Interface substitutions in a minibinder against a TCTP domain-containing protein

The binder covers a helical surface of a TCTP domain-containing protein from Heterotrichida, where nonpolar side chains lie among numerous lysines. All structures and effects on binding described here are computed, and none has been measured.

Target sequence: MKVYFDVFSNDELISDSYQITLEYNDVIMVVPSRMIAKGGDDVDIGRGNEFGGGGEDEAVDNTVERVNEIITGFSLQETSFTKKEYVAVAKAYMQKLKKFLTEQESPRINDFMQGATTFVKWVVANFDEFKFYTGANYDQSAMIVLSYYKNPEDEAPHFLFIKDGLREEKY

Starting binder sequence: QTEEELAAERSRQLQTLFQIPFAISEIEDKSDSKEAKKLVKILKKREKKQLKALERTIDEMEELRRRRQ

Co-folded model of the target and the binder:
Amino acid sequence: MKVYFDVFSNDELISDSYQITLEYNDVIMVVPSRMIAKGGDDVDIGRGNEFGGGGEDEAVDNTVERVNEIITGFSLQETSFTKKEYVAVAKAYMQKLKKFLTEQESPRINDFMQGATTFVKWVVANFDEFKFYTGANYDQSAMIVLSYYKNPEDEAPHFLFIKDGLREEKY
Amino acid sequence: QTEEELAAERSRQLQTLFQIPFAISEIEDKSDSKEAKKLVKILKKREKKQLKALERTIDEMEELRRRRQ
């Protein structure tokens, strides 16, 4: 199992126990999620009206708090930005990460620059569709994780991480 | 003036804005001469101007959306 840590904050952000696909020149890790009952049960609450409204014994299920498995599992902290704030934060992060990758002599620098820039343009163009998170330490100068509902019928969002800003540890 | 024209301008402004930090980094990695430091200062000034231009484009697009609501 690989666990991924933010190279700047050292927050644990995600692991490969979740499905990971890559987009934007492999810069963006895309991870689907599920809503679960508080306490870690794999309860399908994407049809929450059916738990609360679909059966003849509805009243009991309405008291179960529902949380996102990735937000809870990695202690992601929701934050908010205006478009202008996000652009400024993203620019500073990309500059810092580019410097880091240069110091590491990474062969990925050009792919990172192109993929990250294209990604930010997409986020700004669709800004209202995204939610934004820090890791557990609330560090807005480190990676900002995003979420969005990739498909209109998804019951939970996909989470977006910047792969070049992560370091791996094998366990 | 159209929303589509402003979106295209925003896209170009973002592309340019994000290239400037990379250009600064390339210069700083290759040289710390007085000439390199002067060029970096010019690029930082250009970066500020480009950011302000982008912010104006964002503001214009938000104003258009408000008028359509």

The 69-residue binder uses two helices. On helix 1, Leu14, Phe18 and Phe22 lie against a target patch that includes Val87, Met94, Met113, Val120 and Val124, while Glu26 and Asp29 pair with target Lys98. On helix 2, Glu47 and Asp59 pair with target Lys91 and Lys84, respectively. Each mutant is made from and compared with the running best, initially the starting design, and its substitutions are kept only where stated.

1. Asp29Ala, on helix 1, gives a large predicted loss. The salt bridge to target Lys98 disappears and the binder shifts, placing Ala29 against target Lys84 and separating binder Phe22 from target Lys98 and Met113. The charge pair may help position this design.

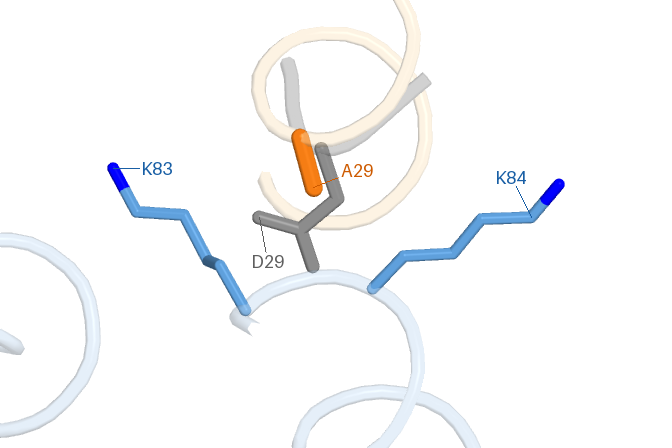
Asp29Ala near target Lys83 and Lys84, with the old binder laid onto the new pose (old side chain gray, new orange, target residues blue). Only one of the repeated predictions is pictured each time, with dashes for its possible hydrogen bonds; the description keeps to bonds found in a majority of the models.

2. With Ser11Trp, Pro21Thr, Asp29Ser and Glu47Trp, predicted affinity decreases sharply, and no reliable binding arrangement emerges. The acidic partners of target Lys91 and Lys98 at binder positions 47 and 29 are gone, a plausible cost that cannot be separated from the other changes.

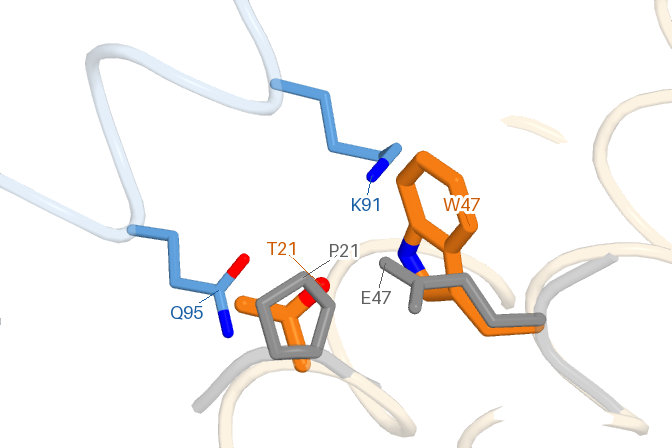
Glu47Trp and Pro21Thr, overlaid on the earlier pose, near target Lys91 and Gln95.

3. Phe18His is computed to be strongly unfavorable. The phenyl ring rests against target Ala90, Lys91, Met94, Thr117 and Val120, whereas the mutant cannot be placed with confidence. A polar imidazole probably suits this largely nonpolar site poorly.

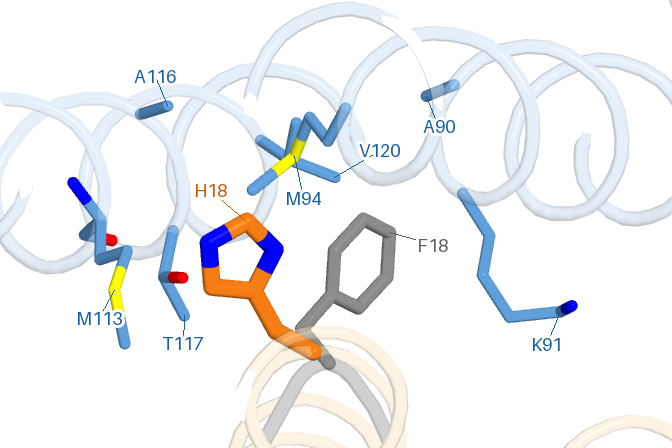
Phe18His, overlaid on the earlier pose, near target Ala90, Met94 and Val120.

4. Asp59Glu, on helix 2, produces a large predicted loss. The longer acid keeps the salt bridge to target Lys84 and adds packing there, but binder Ser25 loses its packing and Asp29 its salt bridge with target Lys98. The local contacts do not explain a loss this large.

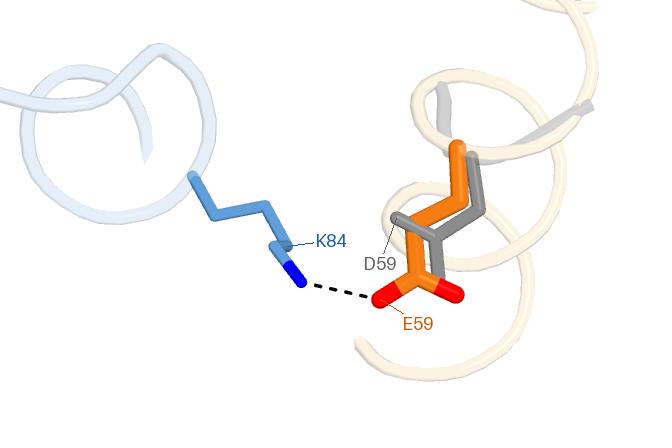
Asp59Glu beside target Lys84.

5. Ser11Pro, Asp29Leu, Leu54Met and Glu55Asp are together computed to be highly unfavorable. The binder's placement becomes uncertain. Proline may disrupt helix 1, and leucine cannot form the salt bridge to target Lys98, although neither effect is isolated.

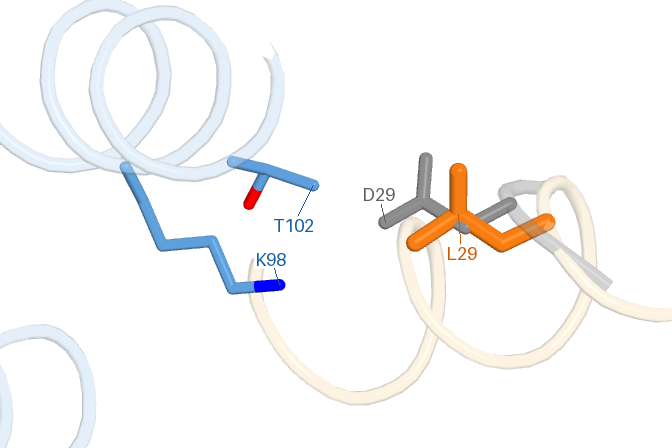
Asp29Leu, overlaid on the earlier pose, near target Lys98 and Thr102.

6. Ser11Asp, on helix 1, gives a predicted gain and enters the running best. Serine only grazes target Lys121, whereas aspartate lies against it, perhaps helped by their opposite charges, though no salt bridge appears. Elsewhere, binder Arg10 leaves the like-charged target Lys83 and binder Asp29 reaches target Thr102, while binder Ser25 loses its hydrogen bond to target Lys98.

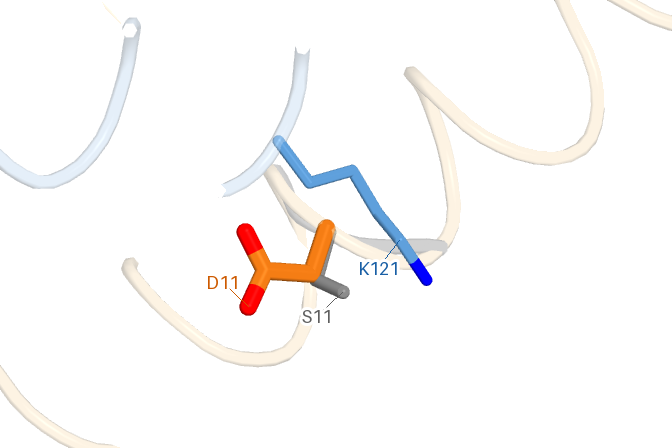
Ser11Asp beside target Lys121.

7. Ile58Val, on helix 2, decreases predicted affinity. Isoleucine rests against target Lys83, which valine, one carbon smaller, scarcely reaches. The salt bridge to target Lys84 also passes from binder Asp59 to Glu55. Reduced packing is a likely cause.

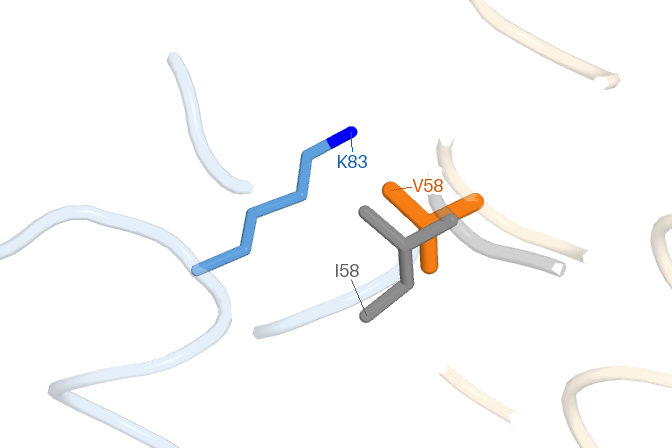
Ile58Val beside target Lys83.

8. Phe18Leu is computed to be favorable and is carried forward. Leucine keeps the contacts with target Lys91, Met94 and Val120 and exchanges Ala90 for Thr117, which also gains a hydrogen bond from binder Gln19. Taken with the histidine result, this suggests that nonpolar character matters here more than an aromatic ring.

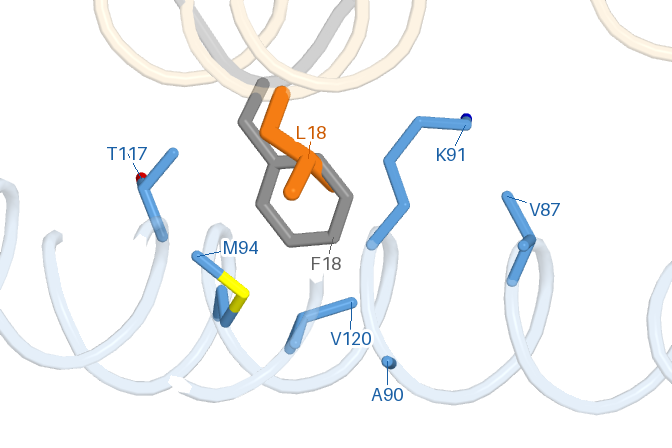
Phe18Leu among target Lys91, Met94, Thr117 and Val120.

9. Combining Leu18Ala, Pro21Gly, Phe22Trp and Asp59Trp brings a large predicted loss, with no dependable model of the complex. Alanine may underfill the site at target Val120, Trp22 may crowd target Met94 and Met113, and Trp59 offers no charge to target Lys84. Their separate contributions are unknown.

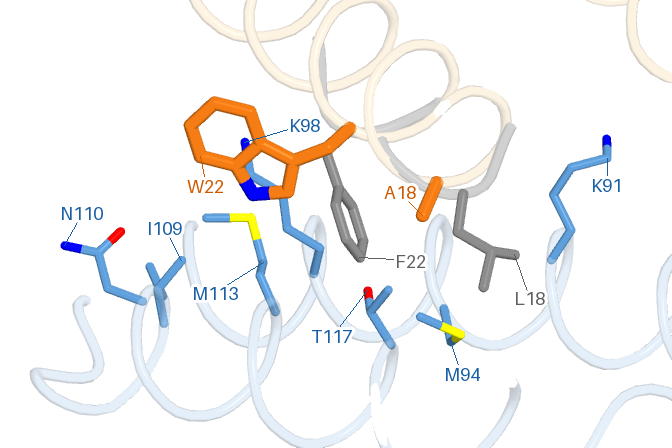
Phe22Trp and Leu18Ala, overlaid on the earlier pose, near target Met94, Met113 and Thr117.

10. For Ser25Arg, on helix 1, predicted affinity decreases steeply. Serine lightly touches target Lys98 and Lys99, and arginine only brushes Lys99. The binder shifts, parting its Phe22 from target Phe112 and its Asp29 from target Lys98. A long cationic side chain is probably ill suited beside these lysines.

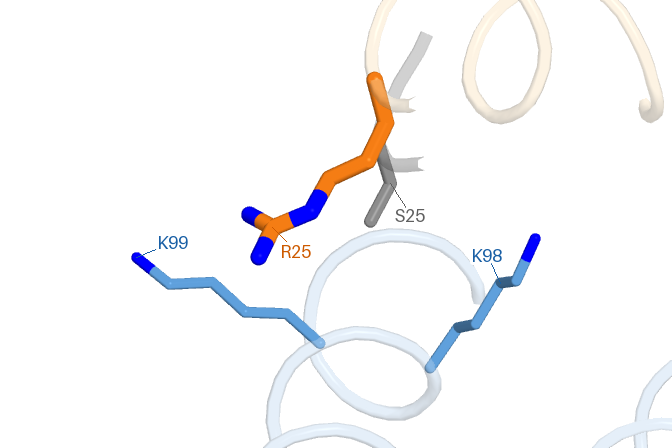
Ser25Arg beside target Lys98 and Lys99.

11. Leu14Lys leads to a large predicted loss. Leucine sits against target Val87, Lys121 and Val124, and the mutant has no well-defined placement. The likely penalty is a positive charge next to both valines and another lysine.

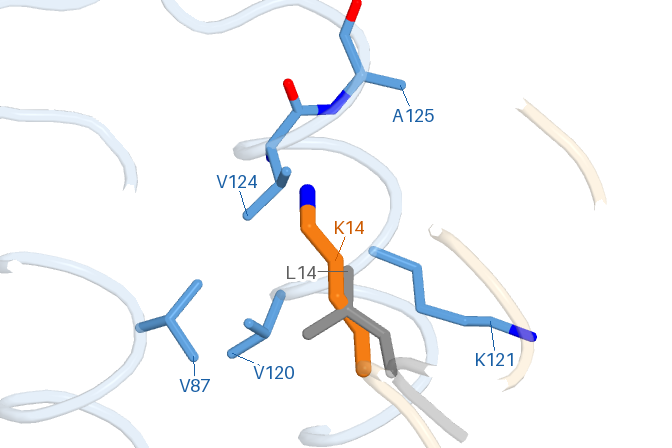
Leu14Lys, overlaid on the earlier pose, near target Val87, Lys121 and Val124.

12. The mutant carrying Asp11Gln, Glu26Lys, Glu47Ala and Glu55Leu is computed to be strongly unfavorable, and its binding mode is unresolved. Every replaced residue is an acid facing a target lysine, including salt-bridge partners of Lys98 and Lys91. The combined loss of charge complementarity is a plausible cause.

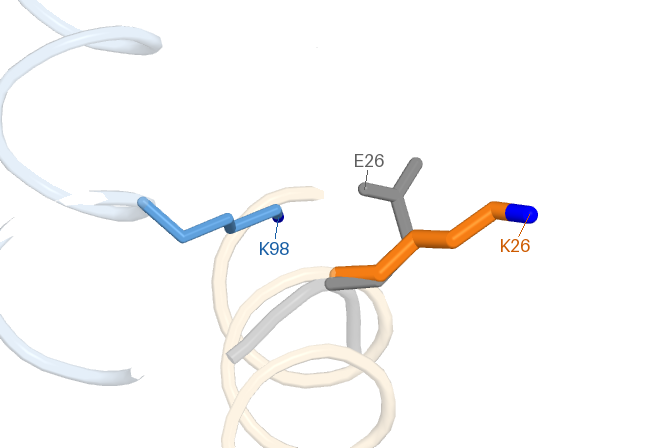
Glu26Lys, overlaid on the earlier pose, near target Lys98.

13. Phe22Tyr results in a predicted loss. Tyrosine hydrogen-bonds to target Asn110 and touches Ile109, retaining Lys98 and Met113 but leaving Met94 and Phe112. Binder Asp29 also loses its salt bridge. The new hydrogen bond apparently does not repay the altered ring packing.

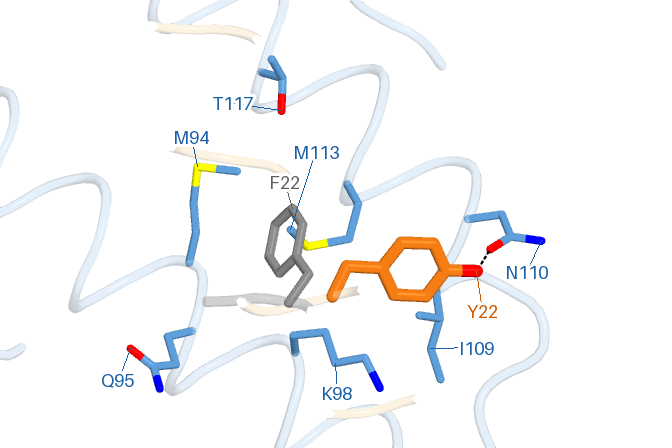
Phe22Tyr among target Met94, Ile109, Asn110 and Met113.

14. With Leu18Gln, predicted affinity decreases greatly. Leucine contacts target Lys91, Met94, Thr117 and Val120, but the similarly sized amide yields no trustworthy complex. As with histidine, polarity at this position is the probable cause.

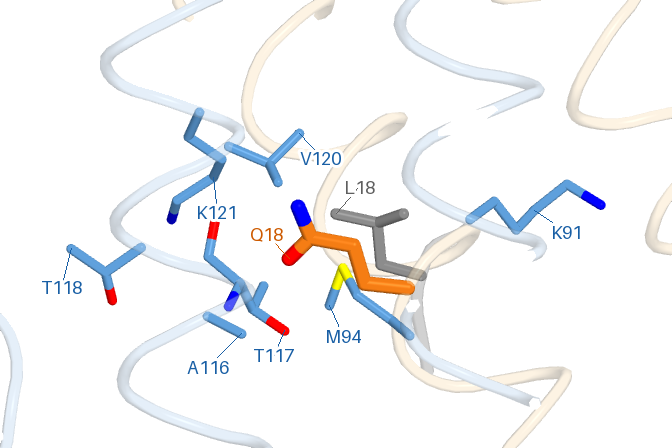
Leu18Gln, overlaid on the earlier pose, near target Met94, Thr117 and Val120.

15. Asp11Lys, Gln15Lys, Gln19Met and Glu26Asp jointly give a large predicted loss and leave the binder's position in doubt. The replaced glutamines hydrogen-bond to target Lys121 and Thr117. The new lysines may repel target Lys121, and the shorter Asp26 may reach target Lys98 less easily.

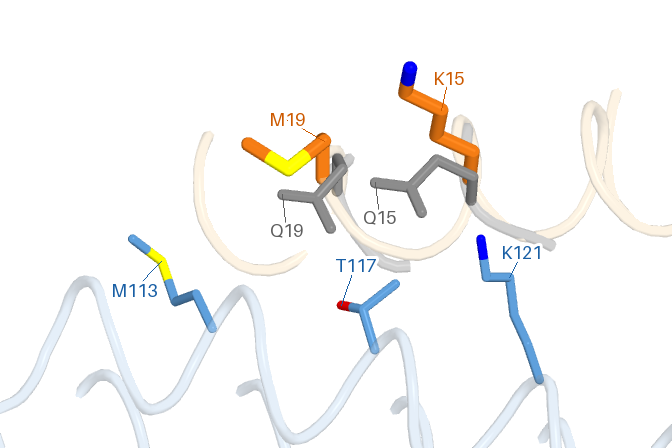
Gln15Lys and Gln19Met, overlaid on the earlier pose, near target Met113, Thr117 and Lys121.

16. When Asp11Thr, Leu14Tyr, Gln15Leu and Phe22Met are combined, predicted affinity decreases sharply. New contacts cannot be assigned reliably. Target Lys121 loses a nearby acid and a hydrogen-bond partner while two nonpolar binder side chains change shape, and any of these changes could contribute.

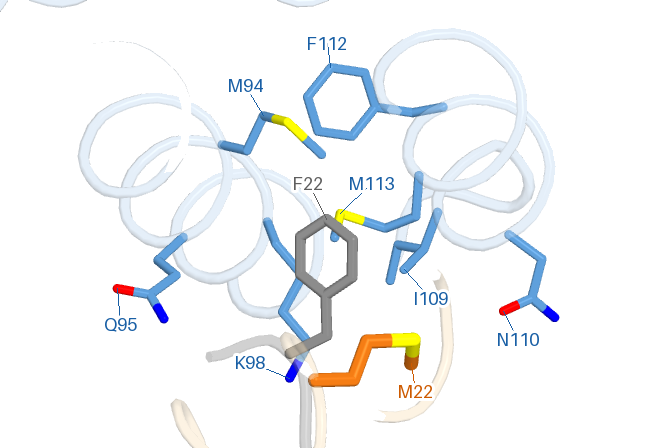
Phe22Met among target Met94, Lys98, Phe112 and Met113.

17. Arg10Ser, Phe22Gly, Glu47Asp and Glu55Tyr are computed to be very unfavorable as a set. Ser10 gives up the contact with target Ala125, and Gly22 merely skims target Lys98, abandoning Met94, Phe112 and Met113. Asp47 still pairs with target Lys91, Tyr55 hydrogen-bonds to the backbone of target Lys84, and binder Asp11 gains a salt bridge as Asp29 loses one. The missing ring may outweigh the polar additions, though its effect is not isolated.

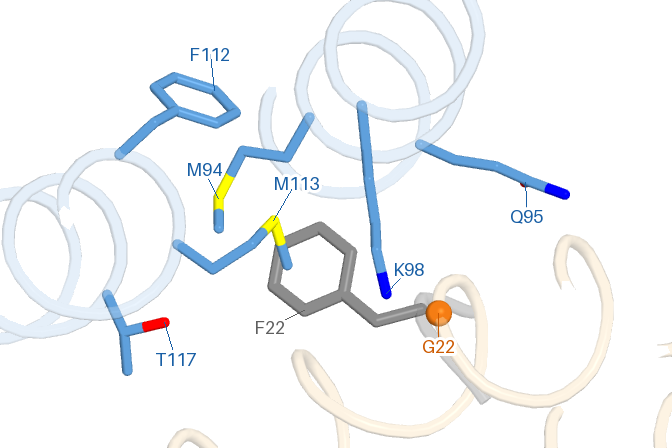
Phe22Gly among target Met94, Lys98, Phe112 and Met113.

18. With Gln1Met, Gln15His, Ser25Gly and Asp29Ala, predicted affinity increases, and all four are kept. Position 1 makes no stable contact before or after. His15 preserves the hydrogen bond to target Lys121 and adds packing against Thr117, while Gly25 lightly touches target Gln95, Lys98 and Lys99. Ala29 trades the salt bridge for packing against target Lys99 and Thr102. Binder Ile24 and Glu28 now reach target Gln95, although binder Leu14, Leu17 and Leu18 lose some packing. No single substitution can be credited, and the contrast with mutant 1 suggests that the effect of Asp29Ala depends on the surrounding sequence.

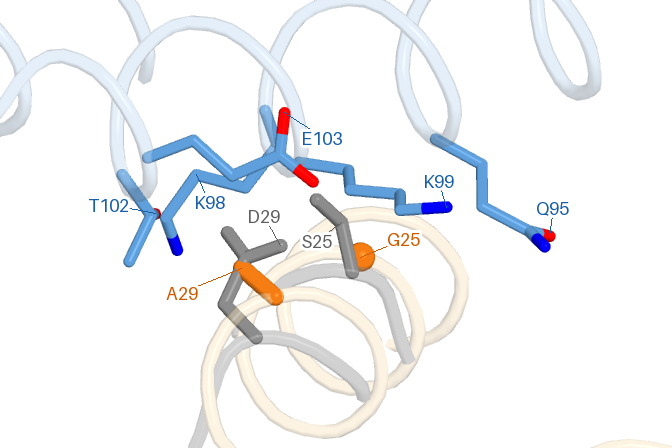
Asp29Ala and Ser25Gly near target Gln95, Lys98, Lys99 and Thr102, with the old binder laid onto the new pose.

The best design overall is mutant 18, which shows a large predicted gain over the start. It carries Gln1Met, Ser11Asp, Gln15His, Phe18Leu, Ser25Gly and Asp29Ala.

Final binder sequence: MTEEELAAERDRQLHTLLQIPFAIGEIEAKSDSKEAKKLVKILKKREKKQLKALERTIDEMEELRRRRQ

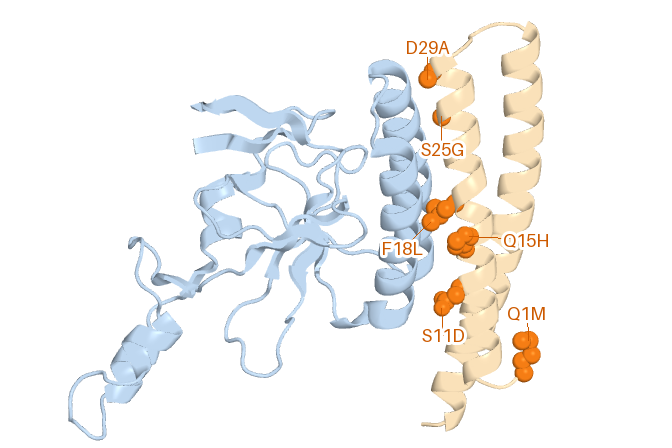
The final complex, with the target pale blue, the binder pale orange and side chains that differ from the start as orange spheres.

For this target, the predictions favor a nonpolar stripe along binder helix 1: Leu14 against target Val120 and Val124, Leu18 against target Thr117 and Val120, and Phe22 against target Met94, Phe112 and Met113. Leucine is preferred to phenylalanine at binder position 18, phenylalanine to tyrosine at 22, and isoleucine to valine at 58 on helix 2.

Around this stripe, they favor acids facing the target's lysines, with binder Asp11 near Lys121, Glu26 at Lys98, Glu47 at Lys91 and Asp59 at Lys84, although positions 26 and 47 are tested only in combinations. The best design also has a hydrogen-bonding side chain at 15 and small residues at 25 and 29, supported only as a group. The predictions argue against polar residues at 18, positive charge at 14 or 25, a longer acid at 59, and alanine at 29 without accompanying changes.